User: How does a nanobody grip a site where greasy side chains lie beside charged ones and a loop exposes bare backbone? The target is a bacterial DUF2283 domain-containing protein.

Target: MEAIEYDYIEEADILEIFFERGEATGAVPVAEHVTLRFRREDGRPLSLILENFTYLVQAIEPGPRSFPLTREEWPPELEDSIIKMLTTPPVNQFLKVLTYQESPQAGQAIPIVYVTNSRRFEDILAPAA

Starting nanobody: DVQLVESGGGLVQPGGSLRLSCAYSGSTSSINEVDWYRQAPGKERELVAGILKSILTSADSTNYADSVKGRFTISRDSAKNTVYLQMNSLKPEDTAVYYCNADRPVRSYVYEYWGQGTQVTVSS

Predicted complex (target, then binder):
Amino acid sequence: MEAIEYDYIEEADILEIFFERGEATGAVPVAEHVTLRFRREDGRPLSLILENFTYLVQAIEPGPRSFPLTREEWPPELEDSIIKMLTTPPVNQFLKVLTYQESPQAGQAIPIVYVTNSRRFEDILAPAA
Amino acid sequence: DVQLVESGGGLVQPGGSLRLSCAYSGSTSSINEVDWYRQAPGKERELVAGILKSILTSADSTNYADSVKGRFTISRDSAKNTVYLQMNSLKPEDTAVYYCNADRPVRSYVYEYWGQGTQVTVSS
């Protein structure tokens, strides 16, 4: 079990969350503002990059903002691996993947993500934020 | 709207077991993840276990905090709109109020819903 590390670039409002140090051999846009870096060879997540970080974790009504997954930008051969990484630890401690259906009769549910458990980031943002 | 009601808490000796239930009702058709959190006195609320419908397989997928892996099992009976947390090999550090939480996505936001909590006390 590795310690989670954070690197926050305040001037750019970018947070990188490291699950494991190492050379990434893959990176995909998960959603707007969210990039997953990983090792293609064994499907291990290395880090998440959260751009526009304060916007992503802002406490607002009715709840956190959500964003559609940008699955069309993923190499098709990696789709299953990426979904697995997003829906298991350690990644799912920071992102929740849900499905959204515009109406009960809609034919397709749309996968979305949001940043969860924003209280864990309070030390990063206060009072330097 | 969505309502969550927890039950099944109580006093138990170390090494014992309890089964918590979270019944959810209301506008539940869009609920695809239900989580259990716990909060001990003076501590932050922490995620314990979650169950969600996998977007790959449409089958339920589960996840657990490291502190409870191998001891706790989350499950769902969708016909009864109920999620269970089976807690085995209980330890004094598991003492907390346990809350269930559900998320309902709308347009560009997620509504978060919480139950009132159920107390679990592990002591000799």

Reply: It has to combine nonpolar packing with partners for the polar groups it buries. Every structure and binding verdict here is computed, not measured. Numbering is sequential along each chain, with no antibody scheme.

Initially, the binder's Glu33 and Asp35 in CDR1 and Asp103 in CDR3 form salt bridges with target Lys96. CDR2 leans on a target helix at Ile83, while CDR3 pairs with the target's loop backbone at Pro64 and Ser66. Each round compares binder substitutions with the reference, the best design so far.

User: Is I55T/D103Y/V106A/R107N predicted to bind worse than the start?

Reply: No, they're comparable, so the reference stays. Binder Thr55 loses isoleucine's packing on target Ile83 and Val97. Binder Tyr103 gives up the salt bridge and rests against target Tyr114 instead of hydrogen-bonding to it. Positions 106 and 107 remain peripheral. Losses and gains may cancel.

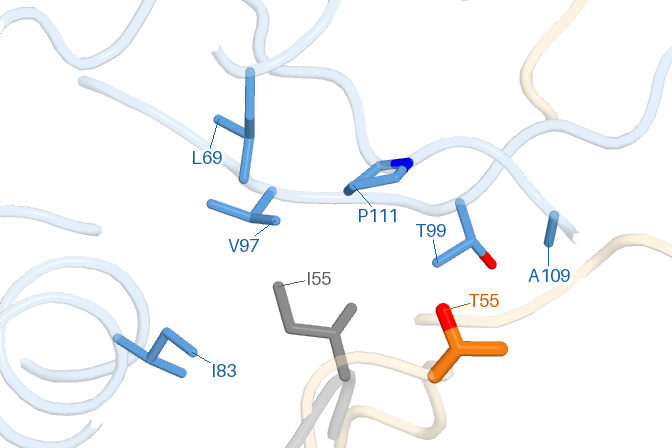
I55T near target Ile83 and Val97, with the old side chain gray, the new one orange and target residues blue. These views use one predicted model apiece and draw its polar contacts as dashes; a bond that most other predictions lack is treated as absent in the text.

User: Does S58Y help or hurt predicted binding?

Reply: Neither, and it is set aside. This CDR2 serine has no regular partner, while tyrosine hydrogen-bonds to target Gln108, perhaps gaining little over bonding to water.

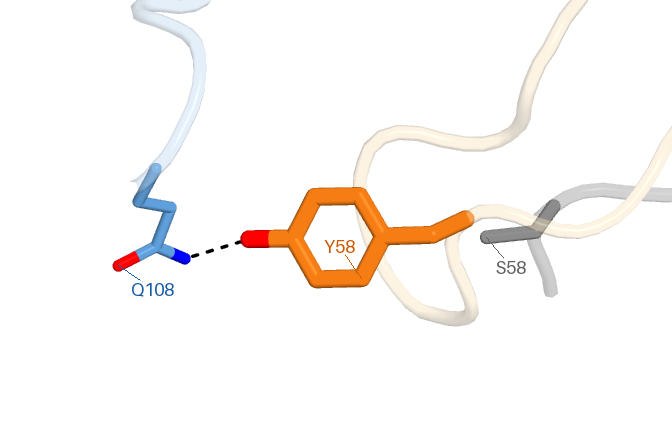
S58Y beside target Gln108.

User: Suppose E33D/Y109V/V110I/E112V is present. Would you expect a poorer binder?

Reply: Yes, a poorer one. In the reference, binder Glu33 pairs with target Lys96, and the three CDR3 residues cover the patch around target Pro62, Pro64 and Tyr114. The variant cannot be placed reliably, so the cause is unresolved.

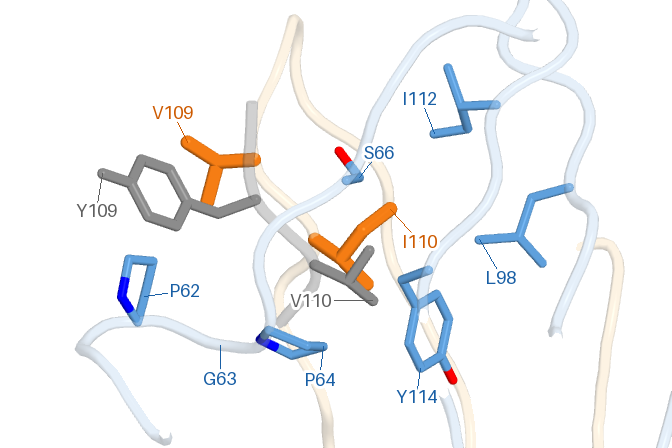
Y109V/V110I near target Pro62, Pro64 and Tyr114.

User: Is D35E/I55L a predicted upgrade or downgrade?

Reply: A downgrade. It lengthens an acid paired with target Lys96 and reshapes the side chain against target Ile83 and Val97. Geometry may matter even when chemistry is conserved, but no dependable structure shows how.

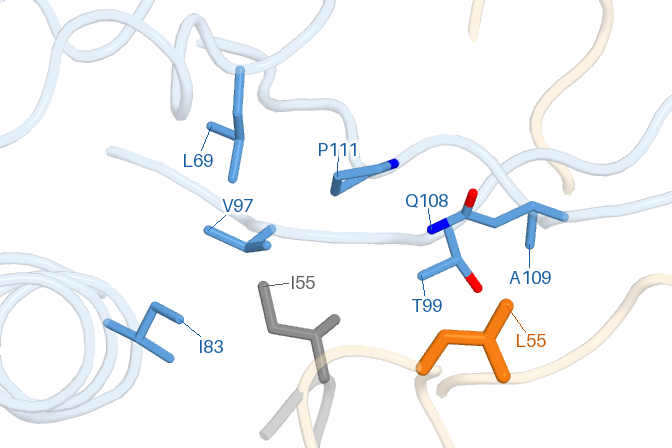
I55L near target Ile83 and Val97.

User: Does modelled binding survive N32D/V106L intact?

Reply: Yes, and it improves, making this the reference. Binder Asp32 keeps asparagine's hydrogen bond to target Thr99 and also bonds to its backbone, while leaving target Leu98. Binder Leu106 reaches target Pro62, whereas valine only skims the surface. Either could be responsible.

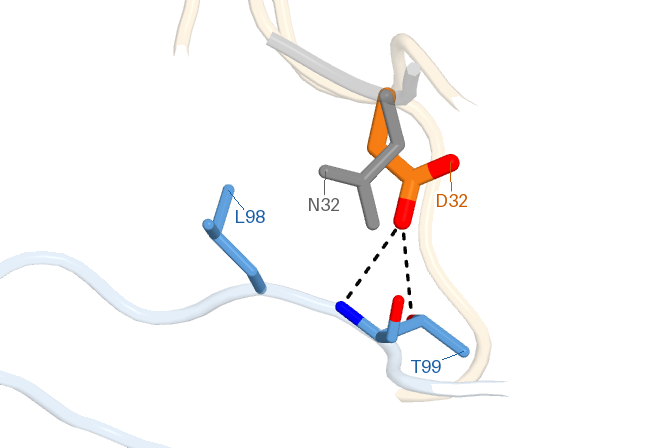
N32D beside target Leu98 and Thr99.

User: Is L52F/S58Y/R107S/Y111L predicted to bind worse than that reference?

Reply: No, it's better, and all four carry forward. Binder Ser107 settles against target Tyr100, which arginine only grazes, so a small residue may fit more easily. Binder Phe52 and Leu111 retain their predecessors' contacts with target Thr87 and Pro62 respectively, and Tyr58 finds no lasting partner. No substitution earns the credit alone.

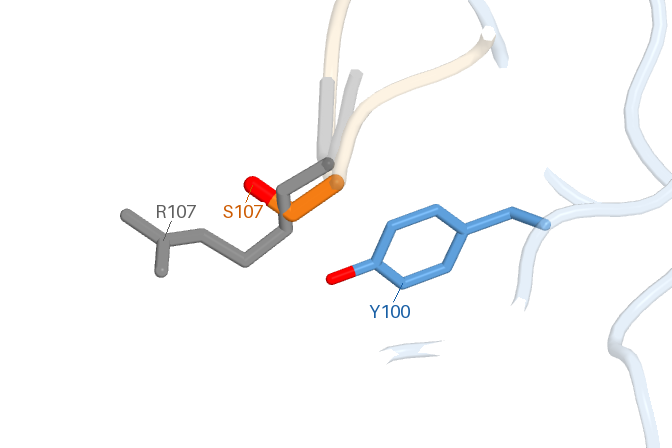
R107S beside target Tyr100.

User: Does D103A/S108G help or hurt?

Reply: It helps predicted binding and becomes the reference. Binder Ala103 loses aspartate's salt bridge to target Lys96 and hydrogen bond to target Tyr114, but still touches that ring. Binder Glu33 picks up a bridge to the lysine, and Gly108 preserves backbone pairing with target Ser66. Possibly the removed acid costs more to bury than it repays, though glycine may also contribute.

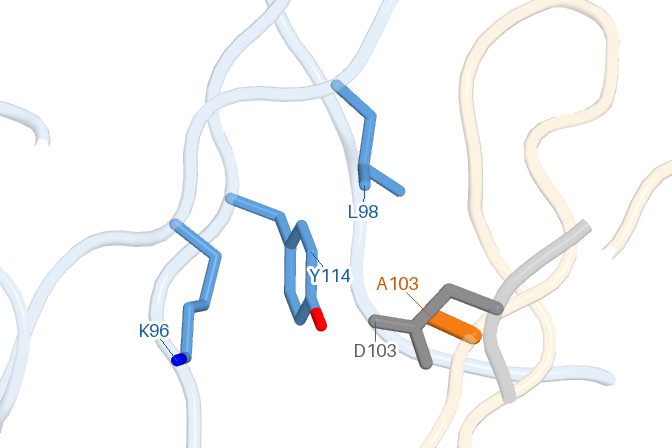
D103A near target Lys96, Leu98 and Tyr114.

User: Suppose P105N/G108D is added. Is the binder expected to become poorer?

Reply: Yes, far poorer. Binder Asn105 keeps proline's contacts with target Leu98 and Tyr100 and adds a hydrogen bond to the target's Thr99 backbone. Binder Asp108 retains the backbone pairing, but Ala103 leaves target Tyr114. Lost proline rigidity or the new charge may outweigh the extra bond.

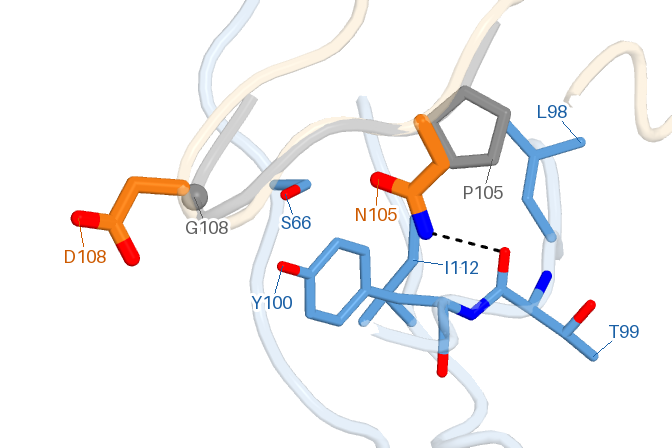
P105N/G108D near target Ser66, Leu98 and Tyr100.

User: Is L106M an upgrade or a downgrade?

Reply: Neither; the prediction is a sideways move, and leucine stays. Both side chains merely brush target Ser66 and Tyr100 here, which may explain the indifference.

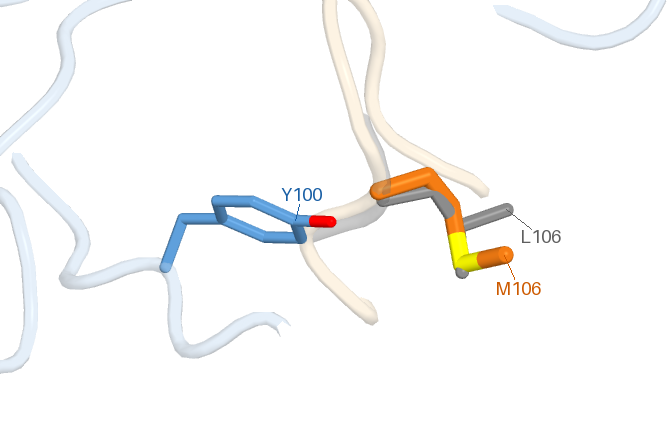
L106M beside target Tyr100.

User: Does predicted binding survive S107A?

Reply: Yes, intact, though the reference keeps serine. Either residue lies against target Tyr100, suggesting the serine hydroxyl is dispensable.

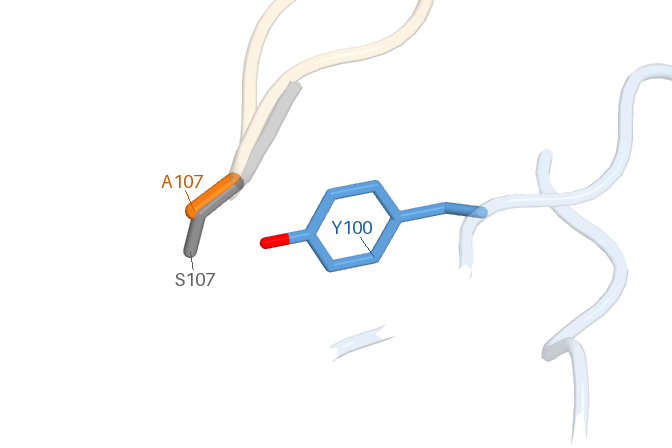
S107A beside target Tyr100.

User: Is E112Y computed to bind worse than the reference?

Reply: Yes, much worse. Binder Glu112 touches and hydrogen-bonds to target Thr116. A bulky neutral ring may not suit that polar spot, although the variant's placement is too uncertain to tell.

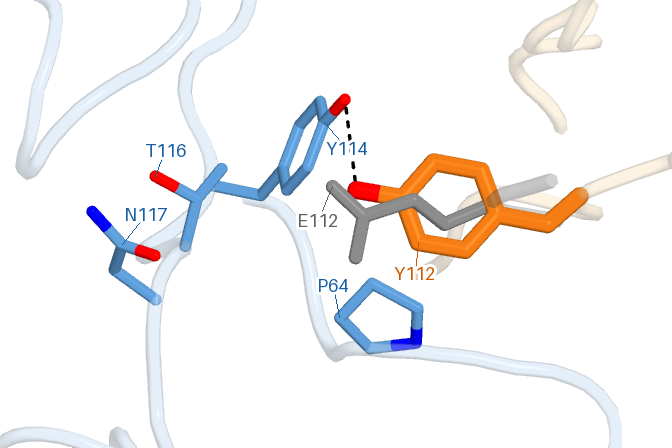
E112Y near target Tyr114, Thr116 and Asn117.

User: Does L56Y help or hurt in the model?

Reply: It helps and is kept. In CDR2, leucine lies against target Asp80 and Ile83. Tyrosine holds on to Ile83 and hydrogen-bonds to target Glu79. A ring tipped with a hydroxyl plausibly suits this partly greasy, partly acidic helix.

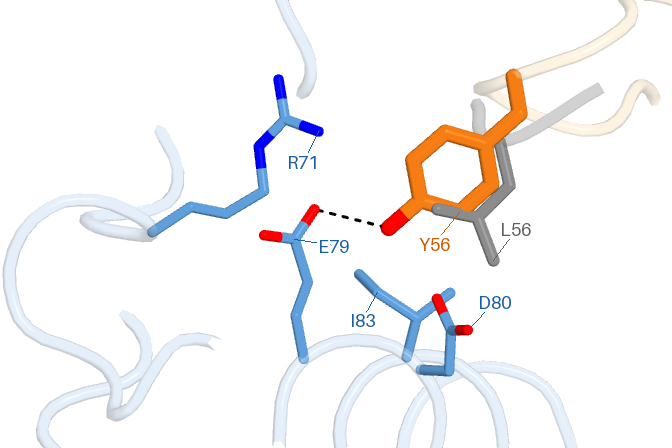
L56Y near target Glu79, Asp80 and Ile83.

User: Suppose Y58K is present. Would predicted binding be poorer?

Reply: Yes, poorer. Tyrosine only grazes target Gln108 and lysine makes no persistent contact, so the contacts don't explain the loss.

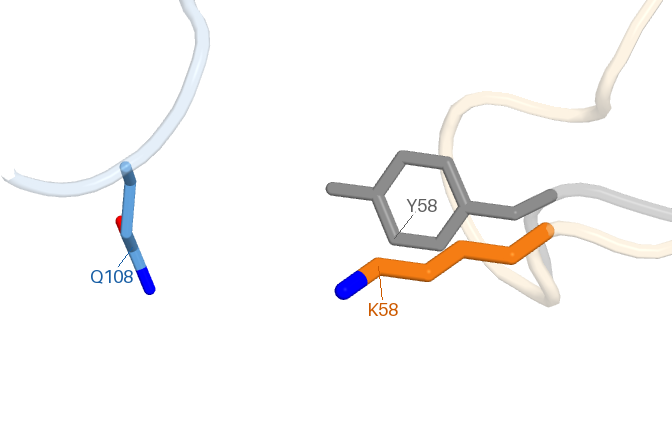
Y58K beside target Gln108.

User: Is Y56W/Y58H/L106F/V110L an expected upgrade or downgrade?

Reply: A large downgrade, with no trustworthy bound structure. It removes the hydroxyl that bonds to target Glu79, enlarges the valine against target Pro64 and Tyr114, and alters two peripheral positions. Their effects cannot be separated.

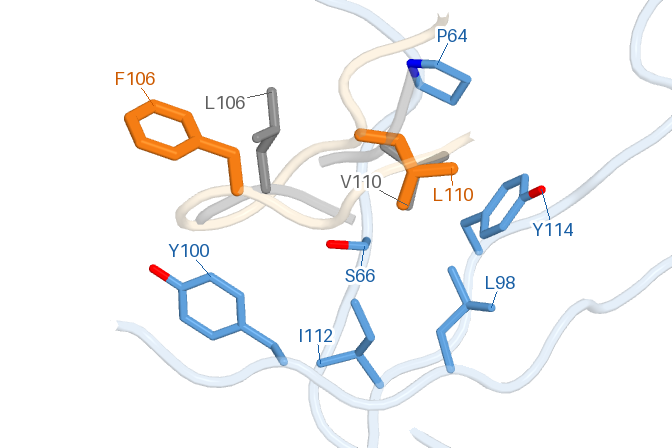
L106F/V110L near target Pro64, Tyr100 and Tyr114.

User: Does modelled binding survive E33V intact?

Reply: Yes, and it improves, giving a new reference. Binder residue 33 trades its salt bridge with target Lys96 for packing on target Leu98. With binder Asp35 still pairing with the lysine, covering a nonpolar patch is probably worth more than another acid.

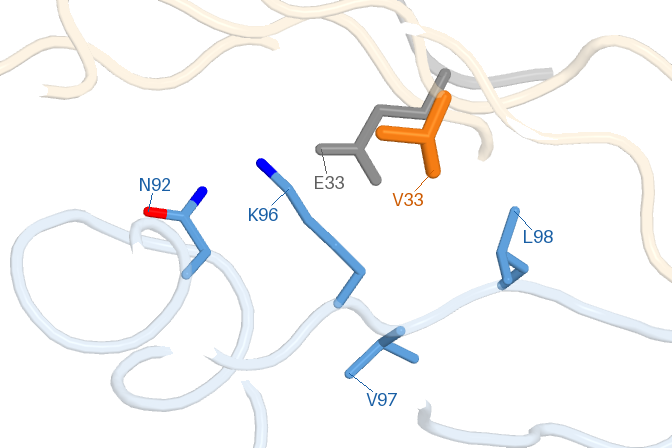
E33V near target Lys96 and Leu98.

User: Is S107V/V110L predicted to bind worse?

Reply: Yes, far worse. Binder Val107 engages target Tyr100 more than serine does, and Leu110 keeps valine's contacts with target Pro64 and Tyr114. However, the binder's framework Tyr37 loses its hydrogen bonds to target Gln93 and Lys96, turning to target Thr116. Extra bulk may shift how the binder sits.

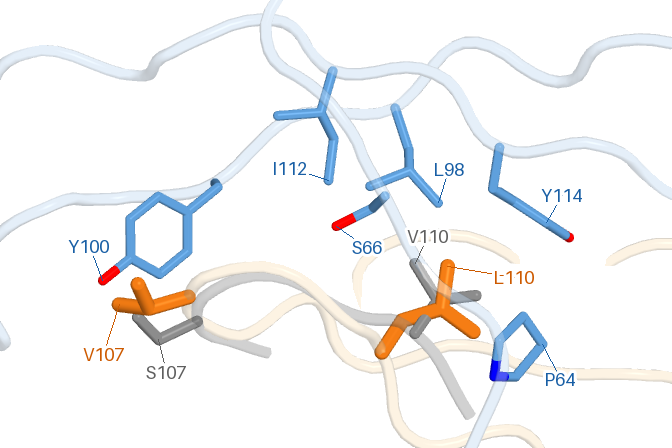
S107V/V110L near target Pro64, Tyr100 and Tyr114.

User: Does G108A/V110M help or hurt?

Reply: It hurts predicted binding. Both positions keep their backbone bonds, and binder Met110 additionally reaches target Ser66 and Leu98. Yet binder Tyr109 loses its bond to Ser66, and binder Trp114 leaves target Asn117. Crowding by either substitution is plausible.

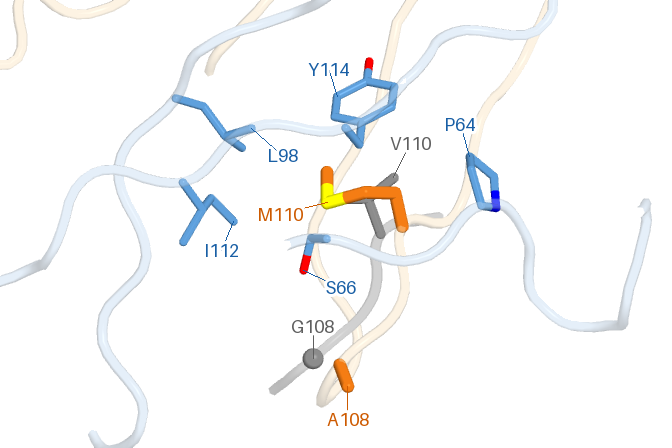
G108A/V110M near target Pro64, Ser66 and Leu98.

User: Which design is best overall?

Reply: The one carrying N32D/E33V/L52F/L56Y/S58Y/D103A/V106L/R107S/S108G/Y111L. It is predicted to bind far better than the start, with a confidently modelled interface.

Final nanobody: DVQLVESGGGLVQPGGSLRLSCAYSGSTSSIDVVDWYRQAPGKERELVAGIFKSIYTYADSTNYADSVKGRFTISRDSAKNTVYLQMNSLKPEDTAVYYCNAARPLSGYVLEYWGQGTQVTVSS

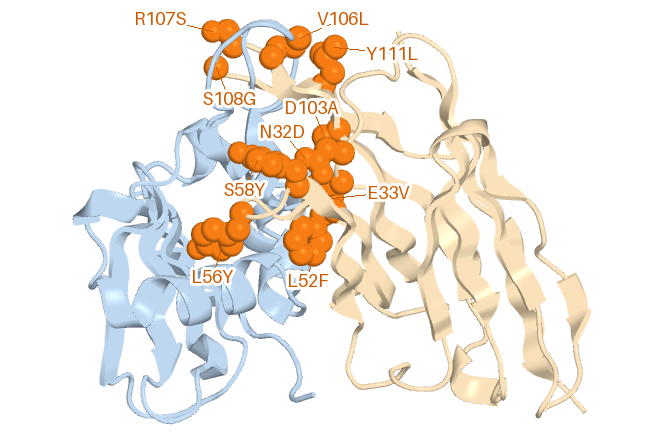
The final complex, with the target pale blue, the binder pale orange and side chains differing from the start as orange spheres.

User: What does this target want from a binder?

Reply: On the target's strands, the predictions favor binder Asp35 and Tyr37 as polar partners for target Lys96, with compact nonpolar Val33, Ala103 and Pro105 covering target Leu98, Tyr100 and Tyr114. On the helix, they favor binder Ile55 for packing and Tyr56 for packing plus a hydrogen bond. Only the Val33 and Tyr56 gains are isolated by single substitutions.

Along the target's loop, they favor backbone pairing through small binder residues, Gly108 and Val110, with polar Glu112 bonding to target Tyr114 and Thr116. Binder positions 106 and 107 tolerate modest changes.

They disfavor tyrosine at binder position 112 and lysine at 58. Every variant that enlarges Val110 or replaces Pro105 also fares worse, though always alongside other substitutions, so both are best left alone.